Designing a minibinder against Shewanella TonB

The target is the energy transducer TonB from Shewanella, possibly a single domain of it. The binder has 94 residues.

Target sequence: MLKQPAMKISASELSRYWLPVSDSYQFEIDESLPAKGYVEARYLIDSEGRVHKVTFTSMTDPQWGEVVREMLAQYQYTPSAYNTKLIPVWVSNEFTLTK

Starting binder: SITGQLSPEETRELLKLNELALAALESRDAAGLVRRARRAFDDPDLQDYLAGMIYFVVRGSEDGYRRAKRIIPRMPPWARAHAEAFLEGARADQ

This is the structural model for those sequences.
């Protein structure tokens, strides 16, 4: 999973190392979800571009947290052209969501 | 709907930028790759960055490097970190 220690980065630096693949993802939106949500999450992108160890640092509702977790579980990243060492990263990111 | 992340369009654009960067590392045809880059993007700053970057990577153009680097702050925010990292890596390989 990790070939070397993970680097801590902000979301604005993410594309220096990893690029999101634009594959679609599927999850169901429960009618009971609040109309708007906000989630702050920290997660690891490993050397294969897979997301792990999602931790919530803030969220307006646990159900929106679960939506973000399911979304991130489907994410795949490809390395940026000069991330030849496949450096794993811890990313702190925020998500603003609406139904 | 999720905001605060790259939009699907920005994601496609960023992946396109990365593919052109990878192509530059293996290309012998700077002019052809620049034409491809100009067809791929409408934004003149992205086009000018790519033209400078491609000539630097493919032909060793120092003028290309300086022009590309100067353009980065004017590029869309989604492109800047990638462009900085790519030019740093390409420079180090020279």
């Amino acid at each position: 999973m990790l070939k070397q220690p993970a680097m801590k980065i902000s979301a604005s630096e993410l594309s220096r190392y990893w690029l999101p693949v634009s594959d679609s993802y599927q999850f169901e939106i429960d009618e009971s979800l609040p109309a708007k949500g906000y989630v702050e999450a920290r997660y690891l992108i490993d050397s294969e571009g897979r997301v792990h160890k999602v931790t919530f640092t803030s969220m307006t509702d646990p159900q929106w947290g679960e939506v973000v977790r399911e979304m991130l579980a489907q994410y795949q990243y490809t390395p940026s052209a000069y991330n030849t060492k496949l450096i794993p990263v811890w990313v702190s990111n925020e998500f603003t969501l609406t139904k | 709907s999720i905001t605060g992340q790259l939009s699907p369009e920005e994601t496609r654009e960023l992946l396109k930028l990365n593919e052109l960067a990878l192509a530059a590392l293996e290309s012998r045809d700077a002019a052809g790759l620049v034409r491809r880059a100009r067809r791929a993007f409408d934004d003149p700053d992205l086009q000018d960055y790519l033209a400078g970057m491609i000539y630097f990577v493919v032909r060793g153009s120092e003028d290309g490097y300086r022009r590309a680097k100067r353009i980065i702050p004017r590029m869309p925010p989604w492109a800047r970190a990638h462009a900085e990292a790519f030019l740093e890596g390409a420079r180090a390989d020279q």

The site includes the target's N93–T98 strand, which pairs with the binder's opening strand, and a surface formed by target S15, R16, L19, P20 and S80–Y82, which meets the binder's first and fifth helices. All structures and binding changes here are computed, not observed. Each round makes substitutions in the working design, the best so far, and is compared with it.

Round 1. Tighter or looser binding after T3S + T11Q + L14R + L15A? Prediction: much looser, with no reliable placement of the binder. Beforehand, binder T3 pairs with target T96, while T11, L14 and L15 in the first helix cover target P20, S15 and L19. Losing nonpolar cover over L19 may be costly, but no single substitution can be blamed. The starting design stays.

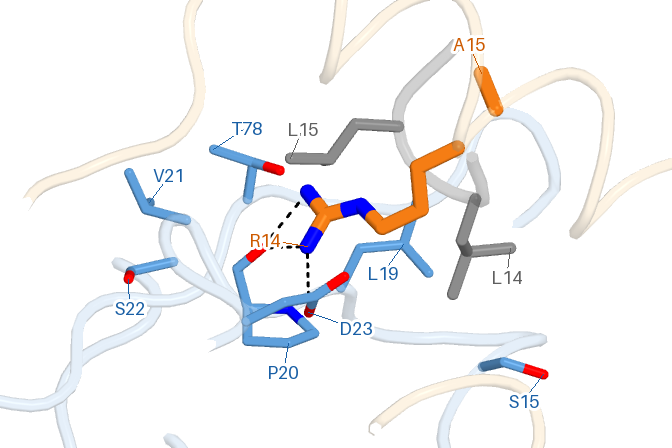
L14R and L15A near target S15, L19 and P20, with old side chains gray, new ones orange and target residues blue. These views use one predicted model apiece and draw its polar contacts as dashes; the description keeps to bonds found in a majority of the models.

Round 2. Would you expect L25R to help this binder engage the target? Prediction: yes, greatly. In the first helix, leucine rests against target Y82, whereas arginine only grazes target A81 and T84. Binder A85 gains contact with target Y82, binder F86 and A90 lose it, and the salt bridge from binder E84 to target R16 disappears. These contacts do not explain the gain. L25R joins the working design.

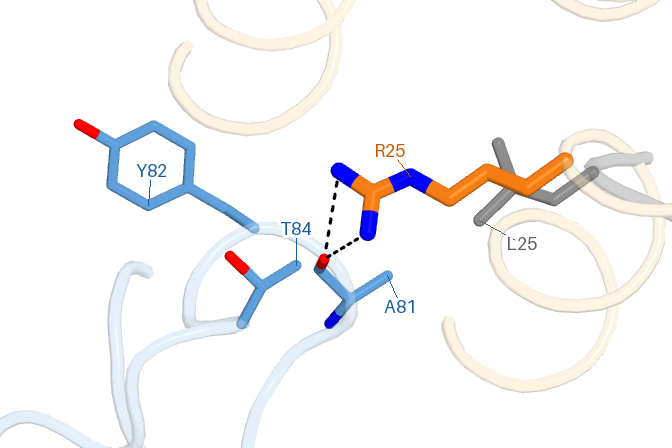
L25R beside target A81, Y82 and T84.

Round 3. True or false: A21L would boost the binder's affinity for the target. Prediction: false; affinity goes down. Both side chains merely brush target A81 from the first helix. Farther away, binder Q5 loses its contacts with target N93, E94 and F95, so the added bulk may shift how the binder sits. Alanine stays.

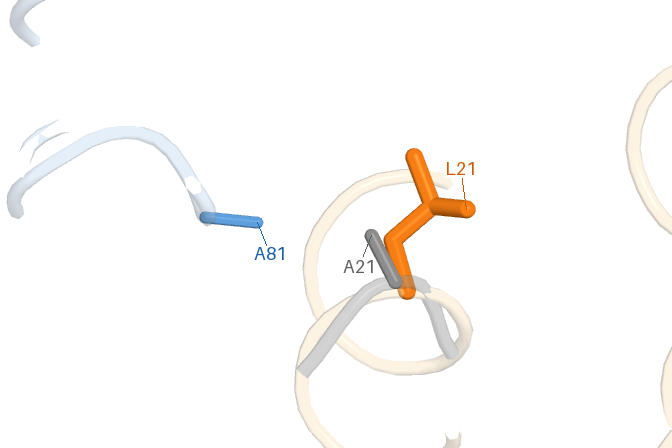
A21L beside target A81.

Round 4. Does L14T make this a weaker binder? Prediction: yes, much weaker. Threonine still touches target L19, as leucine does, so the contacts alone do not account for the drop. A shorter, more polar side chain probably covers that leucine less well, and threonine is also less suited to a helix. Binder L14 is retained.

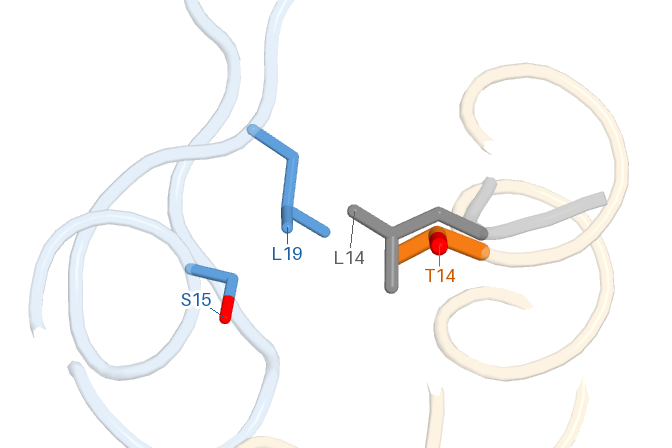
L14T with target S15 and L19.

Round 5. True or false: the Q5M variant would outperform the working design. Prediction: true, it binds better. From the loop after the binder's strand, glutamine hydrogen-bonds to target N93 and the E94 backbone and touches F95. Methionine gives up those bonds and nestles among target M71, L72, Y75 and F95, while binder G4 gains a backbone hydrogen bond to target N93. A flexible, nonpolar side chain seems to suit this hydrophobic patch. Q5M is carried forward.

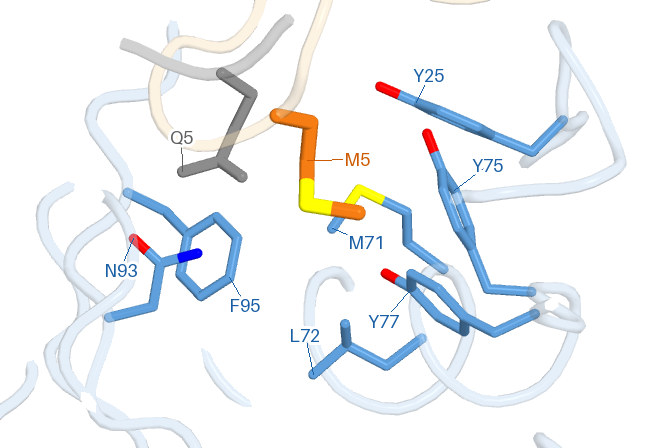
Q5M among target M71, L72, Y75, N93 and F95.

Round 6. Is N18H an improvement or a regression in binding? Prediction: neither; it performs about on par. In the first helix, asparagine touches target L19 and S80 and hydrogen-bonds to the A81 backbone. Histidine lies against all three without that bond, perhaps making up the loss with its broader surface. The working design is unchanged.

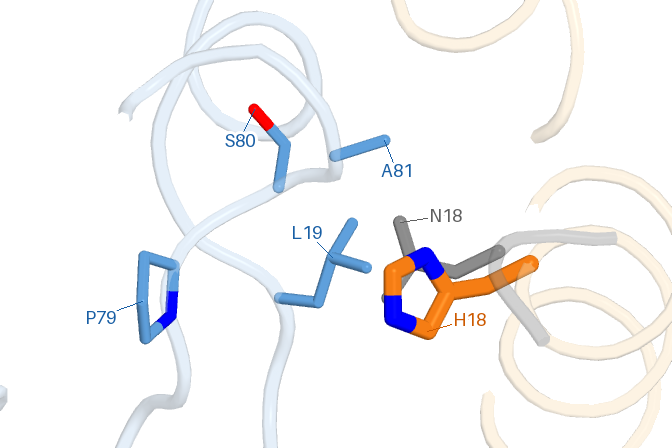
N18H with target L19, S80 and A81.

Round 7. Tighter or looser binding after A21Y? Prediction: much looser. Tyrosine presses against target A81, which alanine only skims, yet the added contact brings no benefit. Since leucine also fares badly here, binder position 21 probably has little room for a large side chain. Alanine stays again.

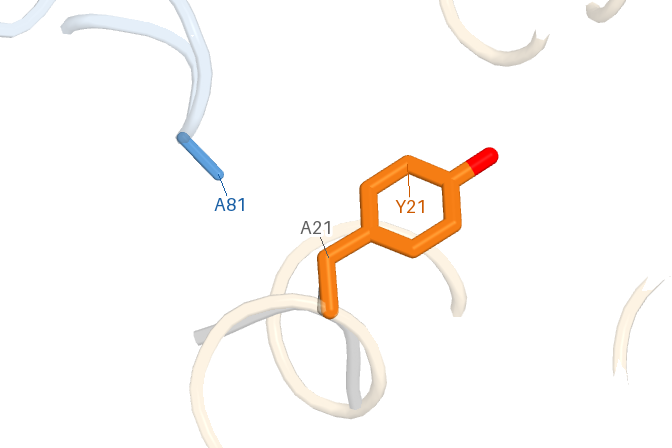
A21Y beside target A81.

Round 8. Would you expect A81D to help this binder engage the target? Prediction: no, it should hinder engagement severely. From the fifth helix, both residues lightly touch target S12, E13, S15 and R16. With aspartate, binder H82 loses contact with target S15, and binder E88 loses its salt bridge to target R16. A negative charge near target E13 may unsettle this region. The substitution is dropped.

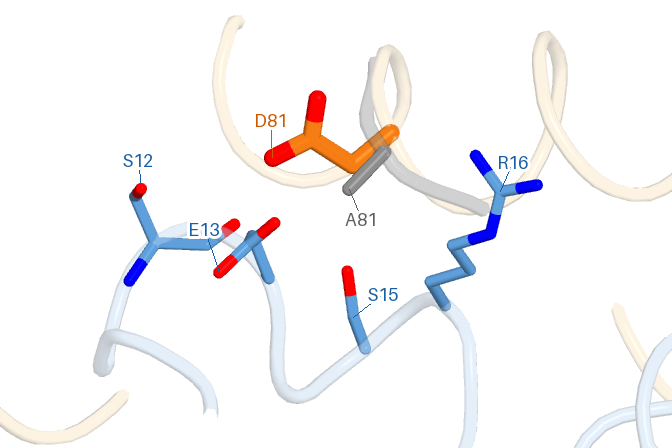
Binder A81D facing target S12, E13, S15 and R16.

Round 9. True or false: I2M + L14Y + H82Y + E88L would boost affinity. Prediction: false; affinity falls sharply, and the docking becomes uncertain. In the working design, binder I2 lies against target M71, F95 and L97, binder L14 and H82 meet target L19, and binder E88 pairs with target R16. Leucine cannot keep that salt bridge, but its share of the loss is unknown. None is kept.

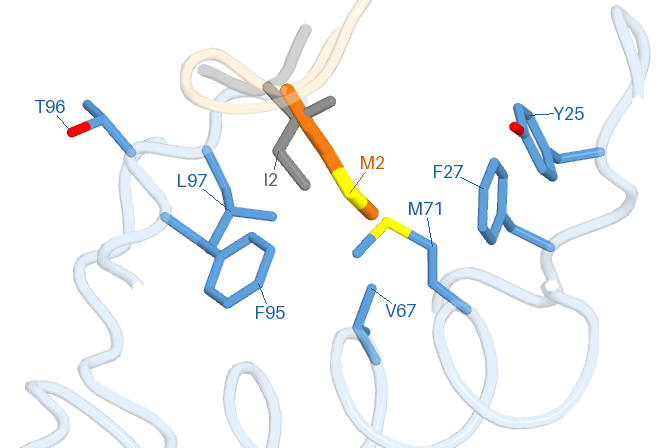
I2M near target M71, F95 and L97.

Round 10. Does T11I + N18H + R74K + H82Y make this a weaker binder? Prediction: not weaker; stronger, in fact. Binder I11 keeps threonine's contact with target P20 and adds D23. Binder H18 touches target L19 and A81 without asparagine's hydrogen bond. Binder Y82 stays against target L19 and trades histidine's packing on target S15 for a backbone hydrogen bond. Position 74, in the fourth helix, makes no lasting contact either way. Fuller cover of target L19 and P20 may help, but the credit belongs to the set, and all four are carried forward.

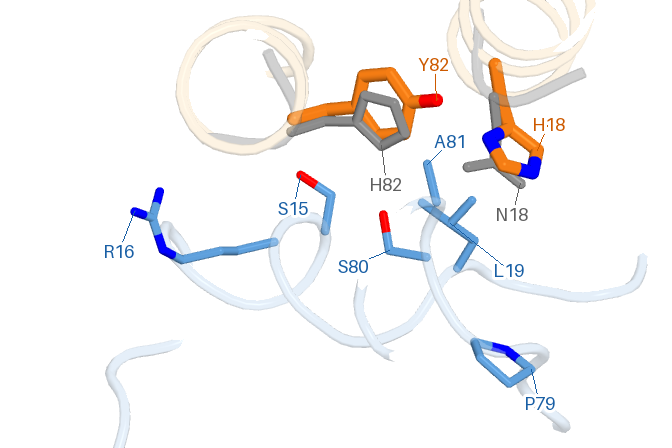
H82Y and N18H near target S15, L19, S80 and A81.

Round 11. True or false: the F86E variant would outperform the working design. Prediction: false, it underperforms badly. In the fifth helix, phenylalanine covers target A81 and Y82. Glutamate reaches only the tyrosine, and the salt bridge from binder E88 to target R16 is lost. A charged group is probably a poor match for this alanine and aromatic ring. F86 stays.

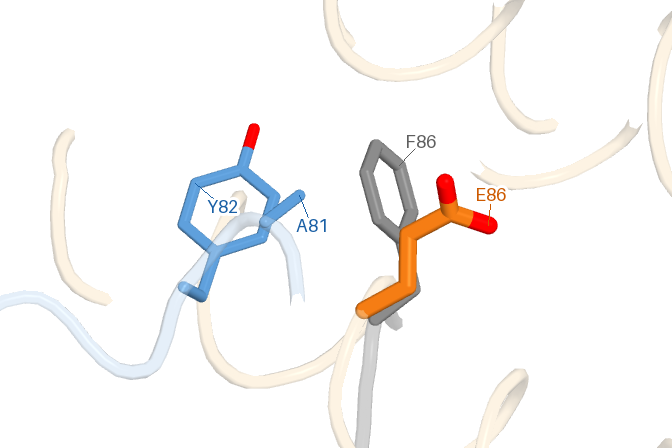
F86E beside target A81 and Y82.

Round 12. Is F86M an improvement or a regression in binding? Prediction: a regression, though milder than with glutamate. Methionine loses phenylalanine's contact with target A81 and only grazes target Y82. The two results suggest that nonpolar character is not enough, and that the broad ring matters. F86 stays again.

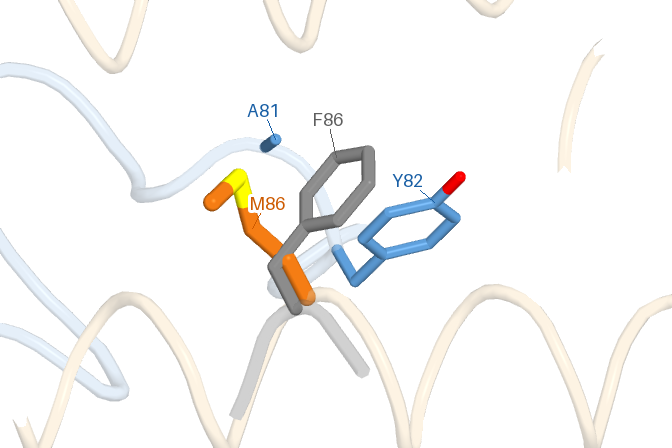
F86M beside target A81 and Y82.

Round 13. Tighter or looser binding after D93S? Prediction: neither, really. Late in the fifth helix, aspartate and serine both make only glancing contact with target Y82, so the negative charge appears to contribute little. The working design keeps aspartate.

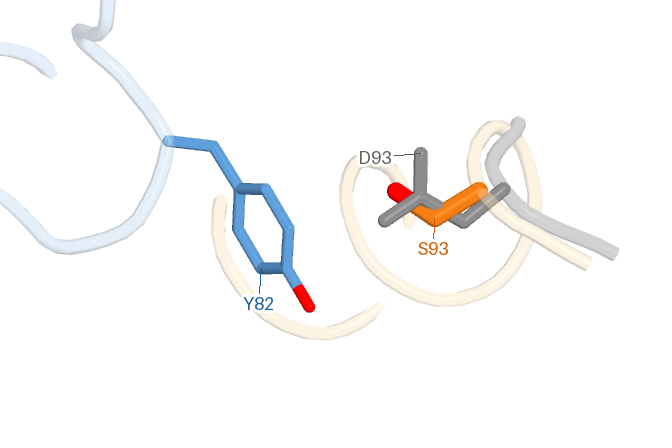
D93S near target Y82.

Round 14. Would you expect R25I + E84M + E88K + A90K to help engagement? Prediction: no, it should hinder it greatly, and no dependable pose emerges. Binder R25 by now hydrogen-bonds to the target A81 backbone, which isoleucine's side chain cannot do, and lysine at binder position 88 would repel target R16 where glutamate attracts it. Binder E84 and A90 only skim target R16 and Y82, respectively. The causes cannot be separated, and the set is dropped.

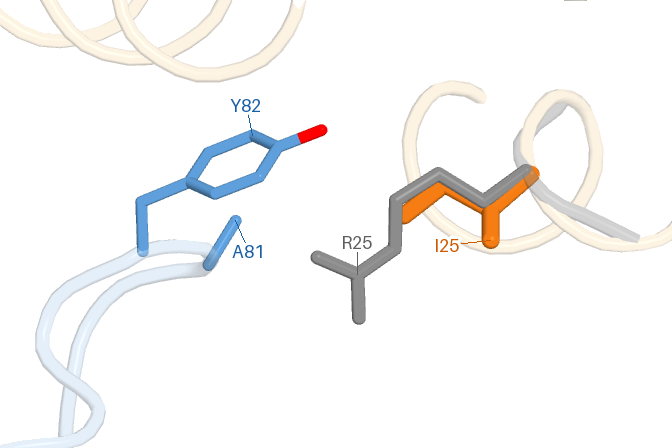
R25I, overlaid on the working design's pose, near target A81 and Y82.

Round 15. True or false: I2T + T3L + I11L + D93Q would boost affinity. Prediction: false; affinity drops steeply, with no trustworthy placement. Beforehand, binder I2 touches target M71 and L97, binder T3 bonds to target T96, binder I11 covers target P20 and D23, and binder D93 brushes target Y82. Threonine at position 2 offers less nonpolar surface, and leucine at 3 has no hydroxyl, so the strand may lose its grip. The cause remains unresolved, and none is kept.

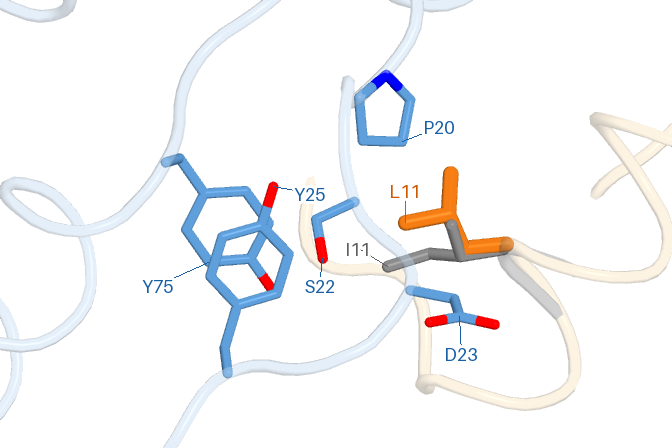
I11L, overlaid on the working design's pose, near target P20 and D23.

Round 16. Does T3I + G4P + A81K + A90L make this a weaker binder? Prediction: yes, far weaker, and the pose is unreliable. In the working design, binder T3 and G4 hydrogen-bond to target T96 and N93, binder A81 touches target E13, and binder A90 grazes target Y82. Proline has no backbone NH and restricts the chain, so it could disturb the strand pairing, though any of the four may contribute. The set is dropped.

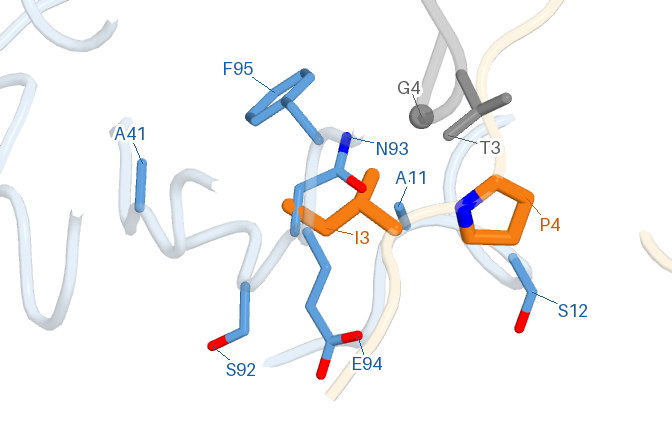
T3I and G4P, overlaid on the working design's pose, beside target N93, E94 and F95.

Round 17. True or false: L6E + R12Y + F86H + E88R would outperform the working design. Prediction: false, by a wide margin. Binder E6 hydrogen-bonds to target Y75, which leucine hardly touches. However, binder Y12 loses arginine's salt bridge to target D23, H86 keeps target Y82 but loses A81, and R88 puts a positive charge beside target R16. The new bond apparently cannot offset these combined losses, and none is kept.

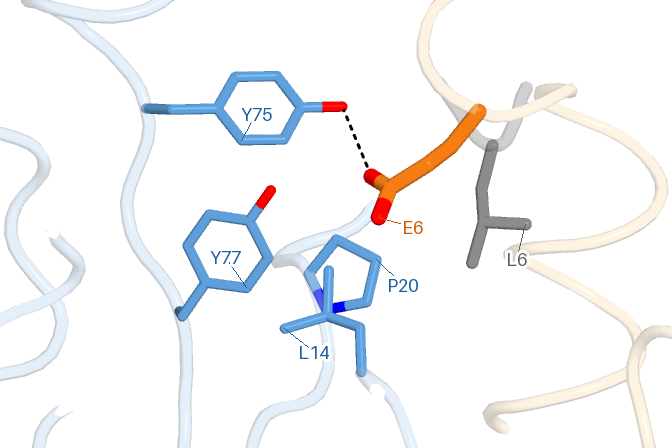
L6E near target P20, Y75 and Y77.

The best design is the one from round 10, carrying Q5M + T11I + N18H + L25R + R74K + H82Y. It is predicted to bind far better than the start, with a confidently modelled interface.

Final binder: SITGMLSPEEIRELLKLHELALAARESRDAAGLVRRARRAFDDPDLQDYLAGMIYFVVRGSEDGYRRAKRIIPKMPPWARAYAEAFLEGARADQ

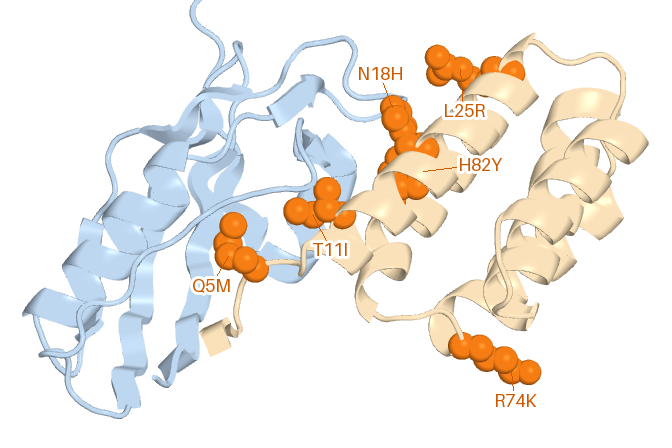
The final complex, with the target pale blue, the binder pale orange and side chains that differ from the start as orange spheres.

The predictions favor a binder whose first residues pair with the target's N93–T98 strand, with nonpolar side chains alongside: I2 against target M71 and L97, and M5 among target M71, L72, Y75 and F95. They favor leucine at binder position 14 over target L19, phenylalanine at 86 over target A81 and Y82, and arginine rather than leucine at 25. Binder I11, H18 and Y82 cover target L19 and P20, but are favored only as part of a set.

The best model also matches charges, binder R12 with target D23 and binder E88 with target R16, although neither binder residue is changed alone. Binder position 93 tolerates serine. The predictions argue against bulk at binder position 21, threonine at 14, aspartate at 81, and giving up the phenylalanine ring at 86.